# Side-chain swaps in a minibinder against a cytochrome c-type biogenesis protein

The target was a cytochrome c-type biogenesis protein H Ig-like domain-containing protein from unclassified Elusimicrobiota, possibly a single domain of it.

Target sequence: MLRKLTLLLLLAAAVFAGWKFGYQAALRYFFRVSGTVSVRPDLLNALPGANSMLFVVVRNSGGVPVAVKKIINPAFPARFEMGPSNLIMPDLLTRRIYLEAALNTHGQLGENRRGDLRGELSSGAAIISKGLSVTLDTRIK

The site ran along the target's largely hydrophobic N-terminal helix and extended to an arginine-bearing loop and a strand near the C-terminus. The binder was a 66-residue minibinder with two helices.

Starting design: MEEILEKFEKDYKEVAIEVLADLVKTFLKNDGDISDEDLIKILSRFLKEPFEVFSDFKEKVEAYNN

Computed backbone of the complex, before any changes:
């Protein structure tokens, strides 16, 4: 009796683990987002002249950054493509994601300094998305 | 793409639930004694059906990307 119950529990755990890890692996394997980052025309004069870095950040449904791409000295409109190689927390990828962009000259992601530009996608997107459009529309004071 | 992702998640979860249900039913039917034949059948289903769901999803993703 105890041996048979233990076997049942082990088999059930294996099925659950296979479902959970297999689903997550599929999300990681198929992750691919692409699009363009633009600058709102009234902020073109606020663009840094040199040594700028554009960060494109993907956050999961809980707000955790799961993918990042850095583009050095971008020309706007800046095209981007992100795939599995850009994942920094692949196990936390969710079906719906949120995209944001930050342009700065100091290289520190997640730190706001005067003159930095930011923008975000107005709504969530699927982990497989093309033609996303993010506009840098916020200047950090 | 949202619909494709939702279908994939649903189908993948349903396969897991069905395999678990088969396991429990087989265990209860055989008074807690699972034969090698029943075990092989359940394990074969667990390996085959998720792959079929994955392959369908992969095909739809490739069509979207083209």
């Amino acid at each position: 009796m105890l041996r048979k119950l233990t076997l049942l529990l082990l088999l059930a755990a294996a099925v659950f683990a296979g479902w959970k890890f297999g689903y997550q692996a599929a999300l990681r394997y198929f992750f691919r987002v692409s699009g363009t980052v633009s600058v709102r025309p009234d902020l073109l004069n606020a663009l840094p002249g040199a040594n700028s870095m554009l960060f494109v950040v993907v956050r999961n449904s809980g707000g955790v950054p799961v993918a990042v791409k850095k583009i050095i000295n971008p020309a706007f409109p800046a095209r981007f493509e992100m795939g599995p190689s850009n994942l920094i927390m692949p196990d936390l990828l969710t079906r719906r994601i949120y995209l944001e962009a930050a342009l700065n000259t100091h290289g520190q992601l997640g730190e706001n300094r005067r003159g930095d530009l930011r923008g975000e996608l107005s709504s969530g997107a699927a982990i497989i998305s093309k033609g996303l459009s993010v506009t840098l529309d916020t200047r950090i004071k | 793409m949202e619909e494709i992702l939702e279908k994939f998640e649903k189908d993948y979860k349903e396969v897991a639930i069905e395999v678990l249900a088969d396991l429990v039913k087989t265990f209860l039917k055989n008074d807690g004694d699972i034969s090698d034949e029943d075990l092989i059948k359940i394990l074969s289903r667990f390996l085959k059906e998720p792959f079929e769901v994955f392959s369908d999803f992969k095909e739809k993703v490739e069509a979207y990307n083209n």

All structures and binding changes came from a model's predictions, and none was measured. Each mutant was made from the best design so far, called the working design. Below, target residues are labelled as such, and all others belong to the binder.

## 1. A16→L/L23→A

A16→L/L23→A was a predicted gain for binding and became the working design. In helix 1, L16 kept the alanine's contact with target W19 and added target G18, while A23 largely withdrew from target L8, L11 and A12. E9 also gained a hydrogen bond to target Y23. Better packing near the tryptophan may have outweighed the lost contacts, although neither swap was tested alone.

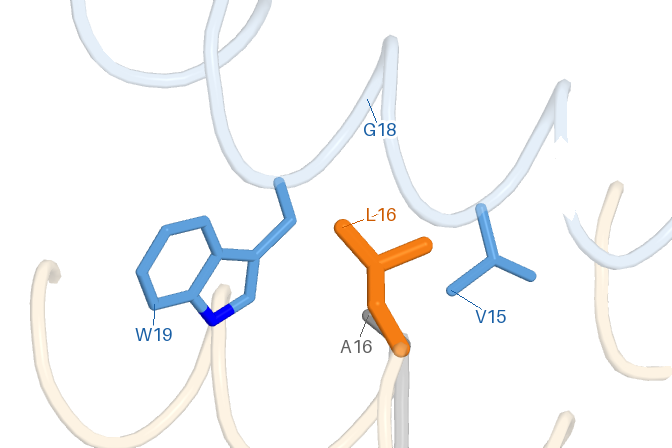
A16→L beside target V15, G18 and W19, with the old side chain gray, the new one orange and target residues blue. The close-ups each come from a single predicted structure, whose polar contacts are dashed; a bond that most other predictions lack is treated as absent in the text.

## 2. E6→D/Y12→M/P50→M

One would expect E6→D/Y12→M/P50→M to bind much more tightly than the working design, and all three swaps were carried forward. D6 formed a salt bridge with target R95, which the glutamate had only rested against. M12 gave up target G18 and G22 for target W19 while keeping target Y23. In helix 2, M50 also reached target W19, whereas the proline had no stable contact. The flexible methionines probably helped enclose the indole ring, but their effect could not be separated from the salt bridge's.

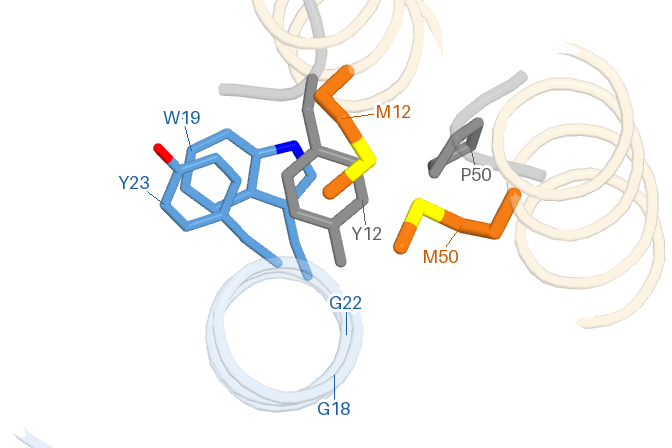
Y12→M and P50→M with target G18, W19, G22 and Y23.

## 3. L16→Y/F27→I/N66→Q

In the L16→Y/F27→I/N66→Q mutant, predicted recognition of the target was far poorer, and no reliable complex emerged. L16 had lain against target F16 and W19, and F27 against target K4, L5 and L8. Terminal N66 had only grazed target K130, so the helix 1 swaps seemed the likelier causes.

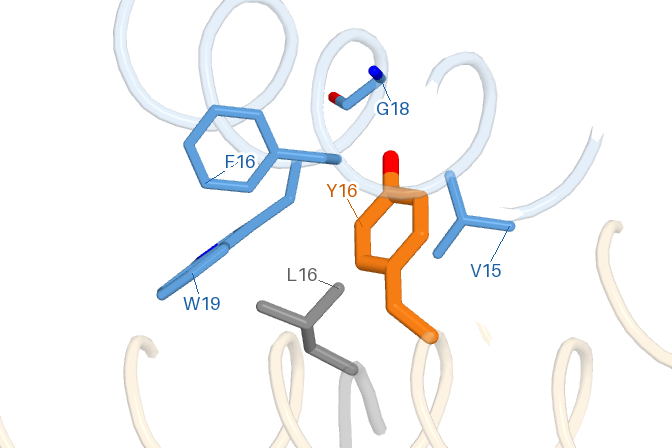
L16→Y with target V15, F16, G18 and W19.

## 4. F8→W/F27→S/D33→I

Benchmarked against the working design, F8→W/F27→S/D33→I ranked far lower for predicted binding. The binder could not be placed with confidence. Tryptophan may have crowded target Y23 and A26, serine offered little to cover the target leucines beside F27, and isoleucine could not replace the salt bridge from loop residue D33 to target K4.

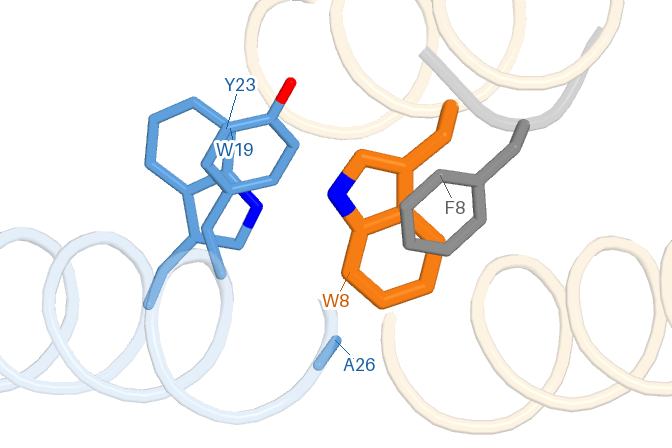
F8→W with target W19, Y23 and A26.

## 5. M12→Q/K13→R

M12→Q/K13→R amounted to a large loss for computed binding and left the binder's position uncertain. M12 had packed against target W19 and Y23, while K13 had scarcely reached target W19. A polar amide was probably a poor substitute for methionine against those rings, though the arginine may have contributed.

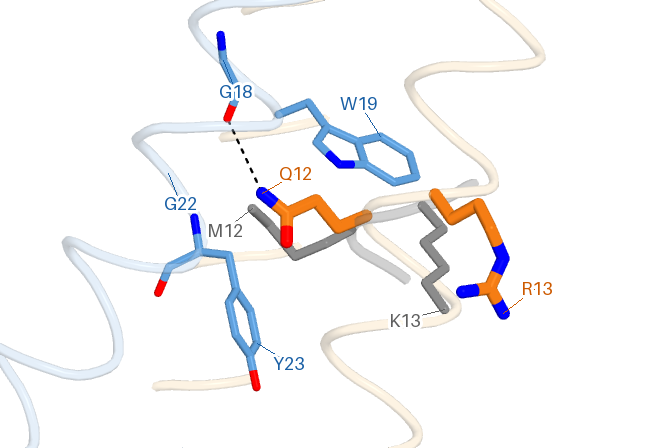
M12→Q and K13→R with target G18, W19, G22 and Y23.

## 6. L16→P/V19→A/L39→V

The L16→P/V19→A/L39→V mutant would be expected to bind much more weakly than the working design. P16 kept target W19 but lost target F16, A19 nearly let go of target V15, and V39 in helix 2 met target L7 instead of target L11. The smaller side chains probably thinned the hydrophobic interface, and proline may also have strained helix 1.

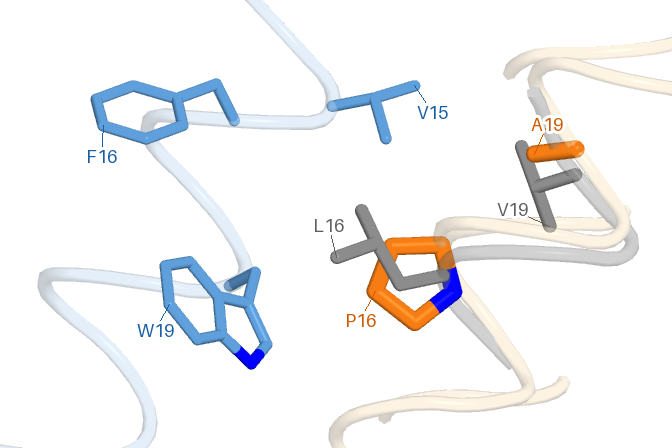
L16→P and V19→A with target V15, F16 and W19.

## 7. F8→I/K58→L

With F8→I/K58→L, modelled recognition was much poorer, and no dependable arrangement of the chains was found. F8 had contacted target Y23 and A26, and K58 in helix 2 had lain against target F30. Both replacements were nonpolar, suggesting that hydrophobicity alone was not enough in at least one of these positions.

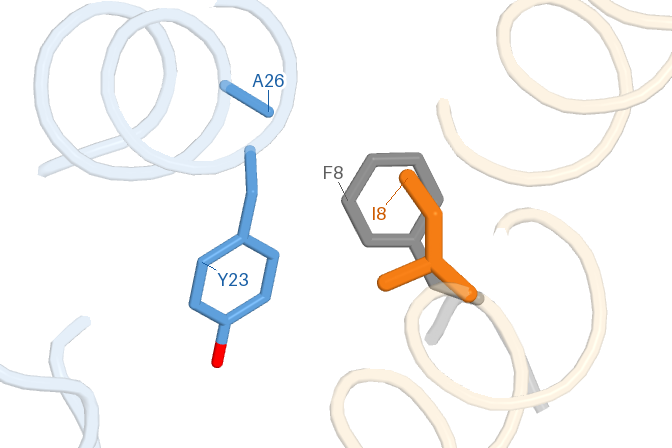
F8→I with target Y23 and A26.

## 8. L5→Y/I42→F

Set against the working design, L5→Y/I42→F ranked far lower for computed binding. Y5 kept the leucine's contact with target R95, added target L27, and hydrogen-bonded to the backbone of target R95 and I127. However, the binder shifted, F42 lost the isoleucine's hold on target L11, and E9 lost its hydrogen bond to target Y23. The larger rings apparently fitted only at a cost elsewhere.

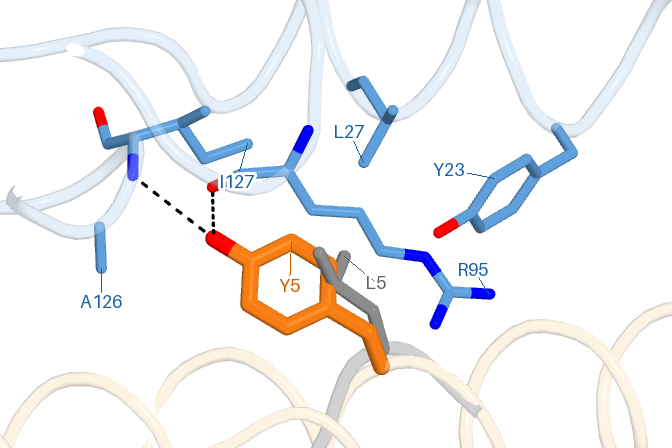
L5→Y with target Y23, L27, R95 and I127, the old binder superimposed on the new pose.

## 9. E9→R/K13→T/L39→Q

The predictions made E9→R/K13→T/L39→Q a heavy loss for binding. R9 lay against target W19 and Y23 but lacked the glutamate's hydrogen bond to target Y23 and salt bridge to target R95. T13 stayed marginal, like the lysine, and Q39 only brushed target L7 and L11. Charge reversal near the target arginine and weaker packing at position 39 were both plausible causes.

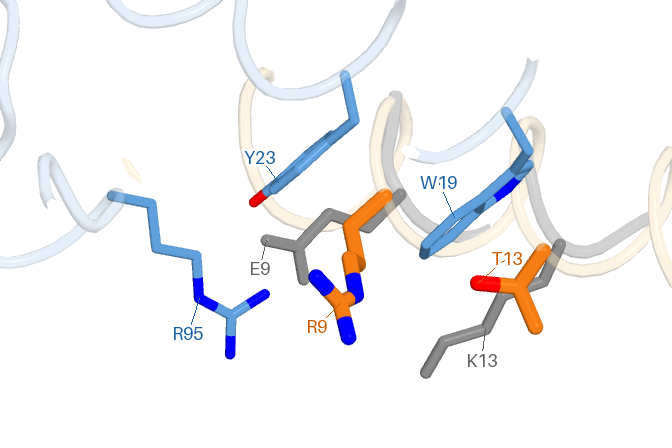
E9→R and K13→T with target W19, Y23 and R95.

## 10. V24→Y/L39→W/F54→E

One would expect far weaker binding from V24→Y/L39→W/F54→E than from the working design. No trustworthy complex was obtained. Previously, V24 had grazed target L8, L39 had contacted target L11, and F54 had covered target G22. The new rings may have been too bulky, and glutamate put a charge where a nonpolar group had met the target helix.

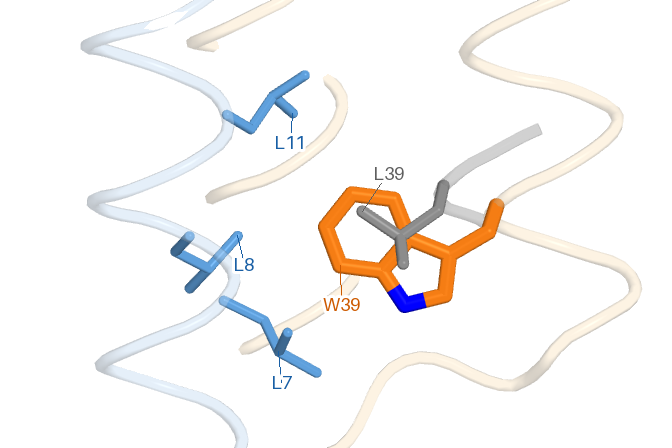
L39→W with target L7, L8 and L11.

## 11. E9→F/L20→V

In the E9→F/L20→V mutant, computed recognition fell sharply, and the binding mode was unresolved. Phenylalanine could not reproduce the polar links from E9 to target Y23 and R95. Further along helix 1, valine may have been too short to match the packing of L20 against target A12 and V15.

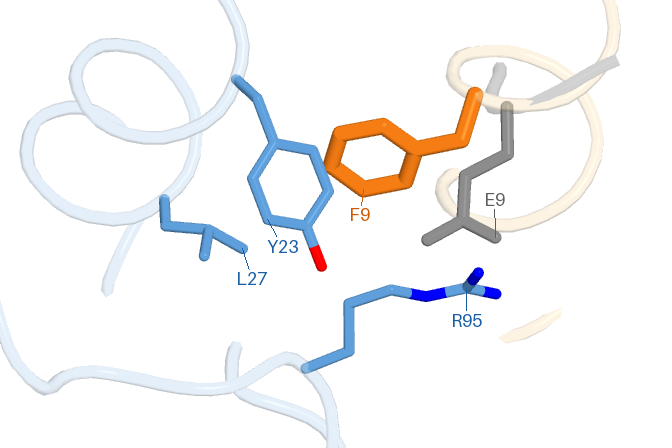
E9→F with target Y23, L27 and R95.

## 12. L16→Y/L20→M/I42→V

Compared with the working design, L16→Y/L20→M/I42→V ranked lower for predicted binding. Y16 kept target F16 and W19 and added target V15, M20 still met target A12 and V15, and V42 still met target L11. With the old partners all retained, the contacts did not explain the decline.

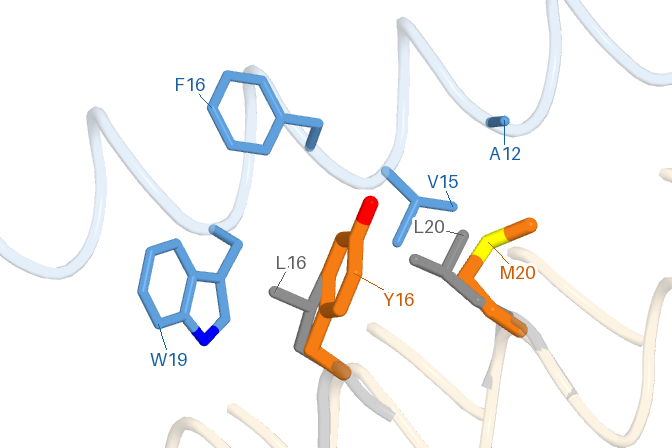
L16→Y and L20→M with target A12, V15, F16 and W19.

## 13. A23→G/F54→M

A23→G/F54→M was essentially neutral for predicted binding and was not carried forward. Position 23 remained at the fringe of the interface, near target L8. M54 kept the phenylalanine's contact with target G22, and both M54 and F57 picked up target A26. An aromatic ring therefore seemed unnecessary at position 54.

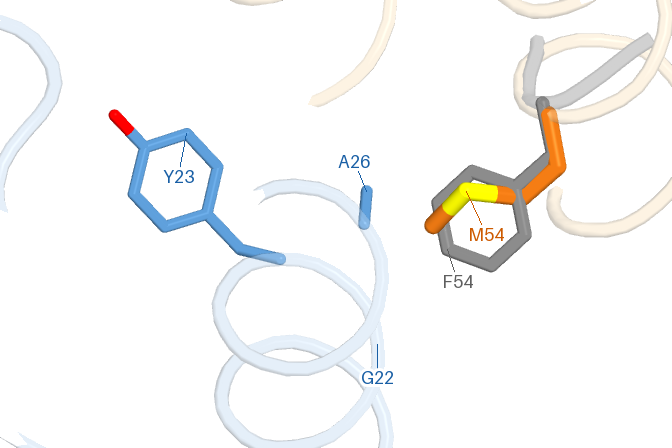
F54→M with target G22, Y23 and A26.

## 14. L39→I/N65→F

L39→I/N65→F would be expected to bind about as tightly as the working design, which was retained. I39 preserved the contact with target L11, as might be anticipated for an isomer of leucine. Near the end of helix 2, F65 lay against target R32, I128 and K130, where asparagine had made only glancing contact, yet the mutant showed no net benefit.

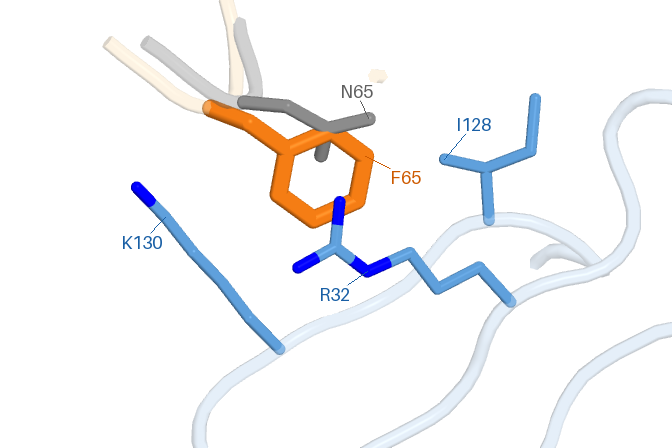
N65→F with target R32, I128 and K130.

## 15. L16→E/L39→Y

In the L16→E/L39→Y mutant, predicted recognition was far poorer. E16 still met target W19 but lost target F16, while Y39 stayed on target L11. So small a change in contacts hardly accounted for the drop, which may have reflected a carboxylate in nonpolar surroundings, excess bulk at position 39, or both.

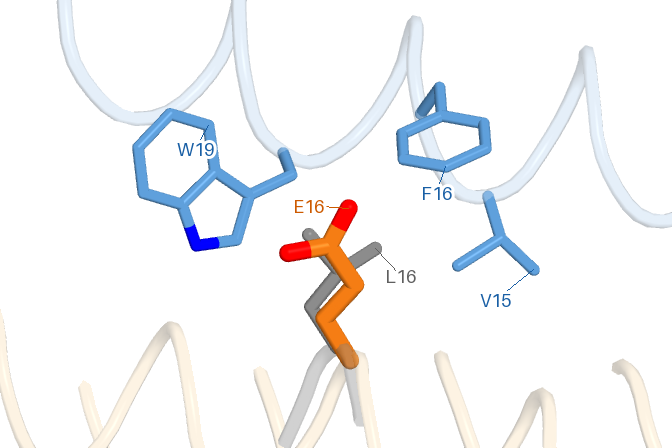
L16→E with target V15, F16 and W19.

## 16. I34→E/M50→F

Benchmarked against the working design, I34→E/M50→F ranked much lower for modelled binding. Loop residue I34 had packed against target L8, whereas E34 only skimmed target L7, and L39 lost target L11. F50 left target W19 for target G22, while F54 moved from there to target F30. Either the charged loop residue or the rearranged packing of helix 2 could have been responsible.

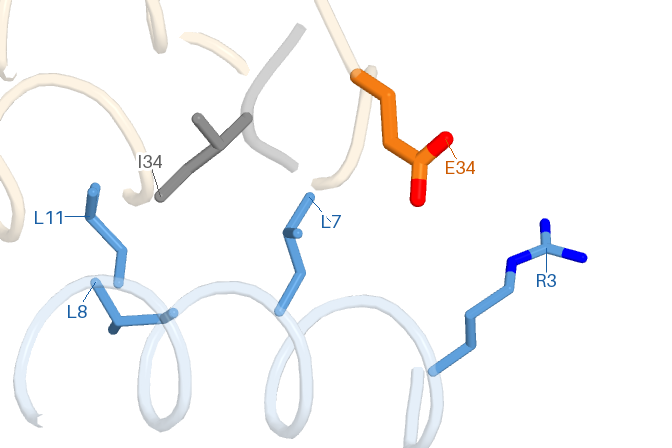
I34→E with target R3, L7, L8 and L11.

## 17. L39→E/K58→I

L39→E/K58→I represented a large predicted loss for binding, with no credible docking geometry. Glutamate was probably ill suited to target L11, the leucine's former partner. The branched isoleucine may also have fitted target F30 less well than the long, flexible lysine.

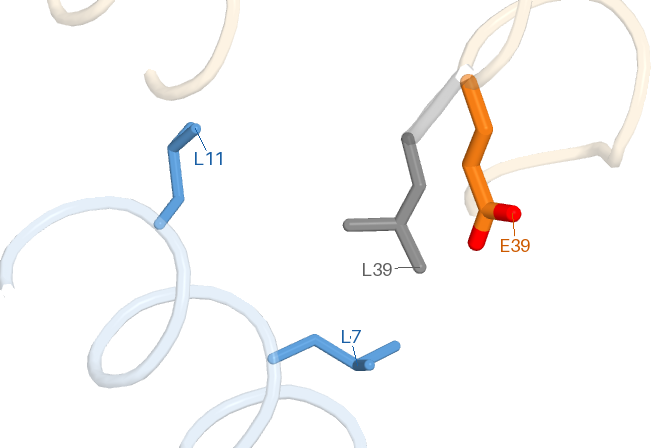
L39→E with target L7 and L11.

## 18. L5→W/A23→V

One would expect L5→W/A23→V to bind far more weakly than the working design. W5 reached beyond target R95 to target Y23, L27 and I127, and V23 firmed up a faint contact with target L11. Meanwhile, packing was lost between M1 and target A126, D33 and target K4, and I34 and target L8. The added bulk may have loosened both ends of the interface.

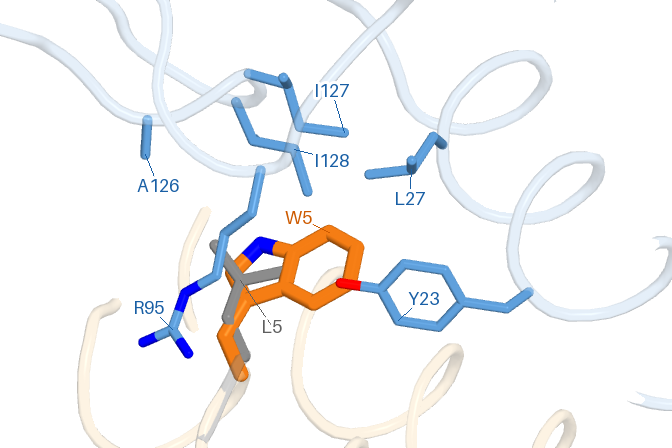
L5→W with target Y23, L27, R95 and I127.

## Final design and interface preferences

The best design was mutant 2, which carried E6→D/Y12→M/A16→L/L23→A/P50→M relative to the start. It ranked far above the starting design for predicted binding, and its interface was modelled with confidence.

Final sequence: MEEILDKFEKDMKEVLIEVLADAVKTFLKNDGDISDEDLIKILSRFLKEMFEVFSDFKEKVEAYNN

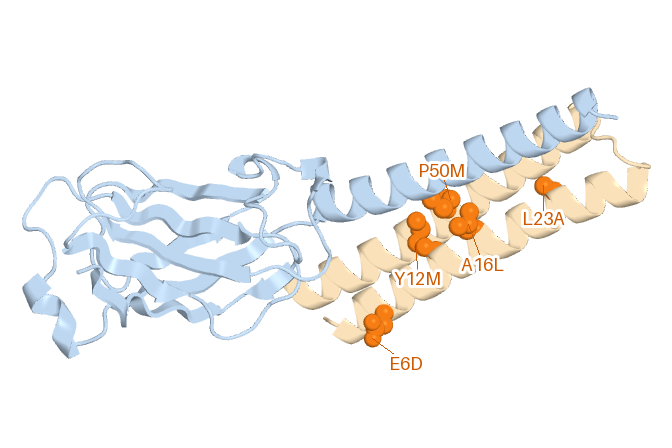
The final complex, with the target pale blue, the binder pale orange and side chains that differ from the start as orange spheres.

The predictions favored a continuous nonpolar surface along the target helix. At its center, M12, L16, F46 and M50 surrounded target W19. To one side, V19 and L20 covered target V15, L39, I42 and L43 met target L11, and F27 and I34 met target L8. To the other, F8 lay against target Y23 and A26, and F57, K58 and V61 against target F30. Acidic side chains matched the flanking positive charges, with E2, D6 and E9 pairing with target R95 and D33 with target K4.

Because swaps always came in combination, preferences at single positions remained inferences. The predictions favored keeping phenylalanine at 8 and 27, glutamate at 9, methionine at 12 and 50, leucine at 16, leucine or isoleucine at 39, and lysine at 58. They tolerated glycine at 23, methionine at 54 and phenylalanine at 65. They disfavored mutants that put acidic or other polar groups on the hydrophobic face, proline within helix 1, or large rings at 5 or 39, even when a larger side chain made new contacts of its own.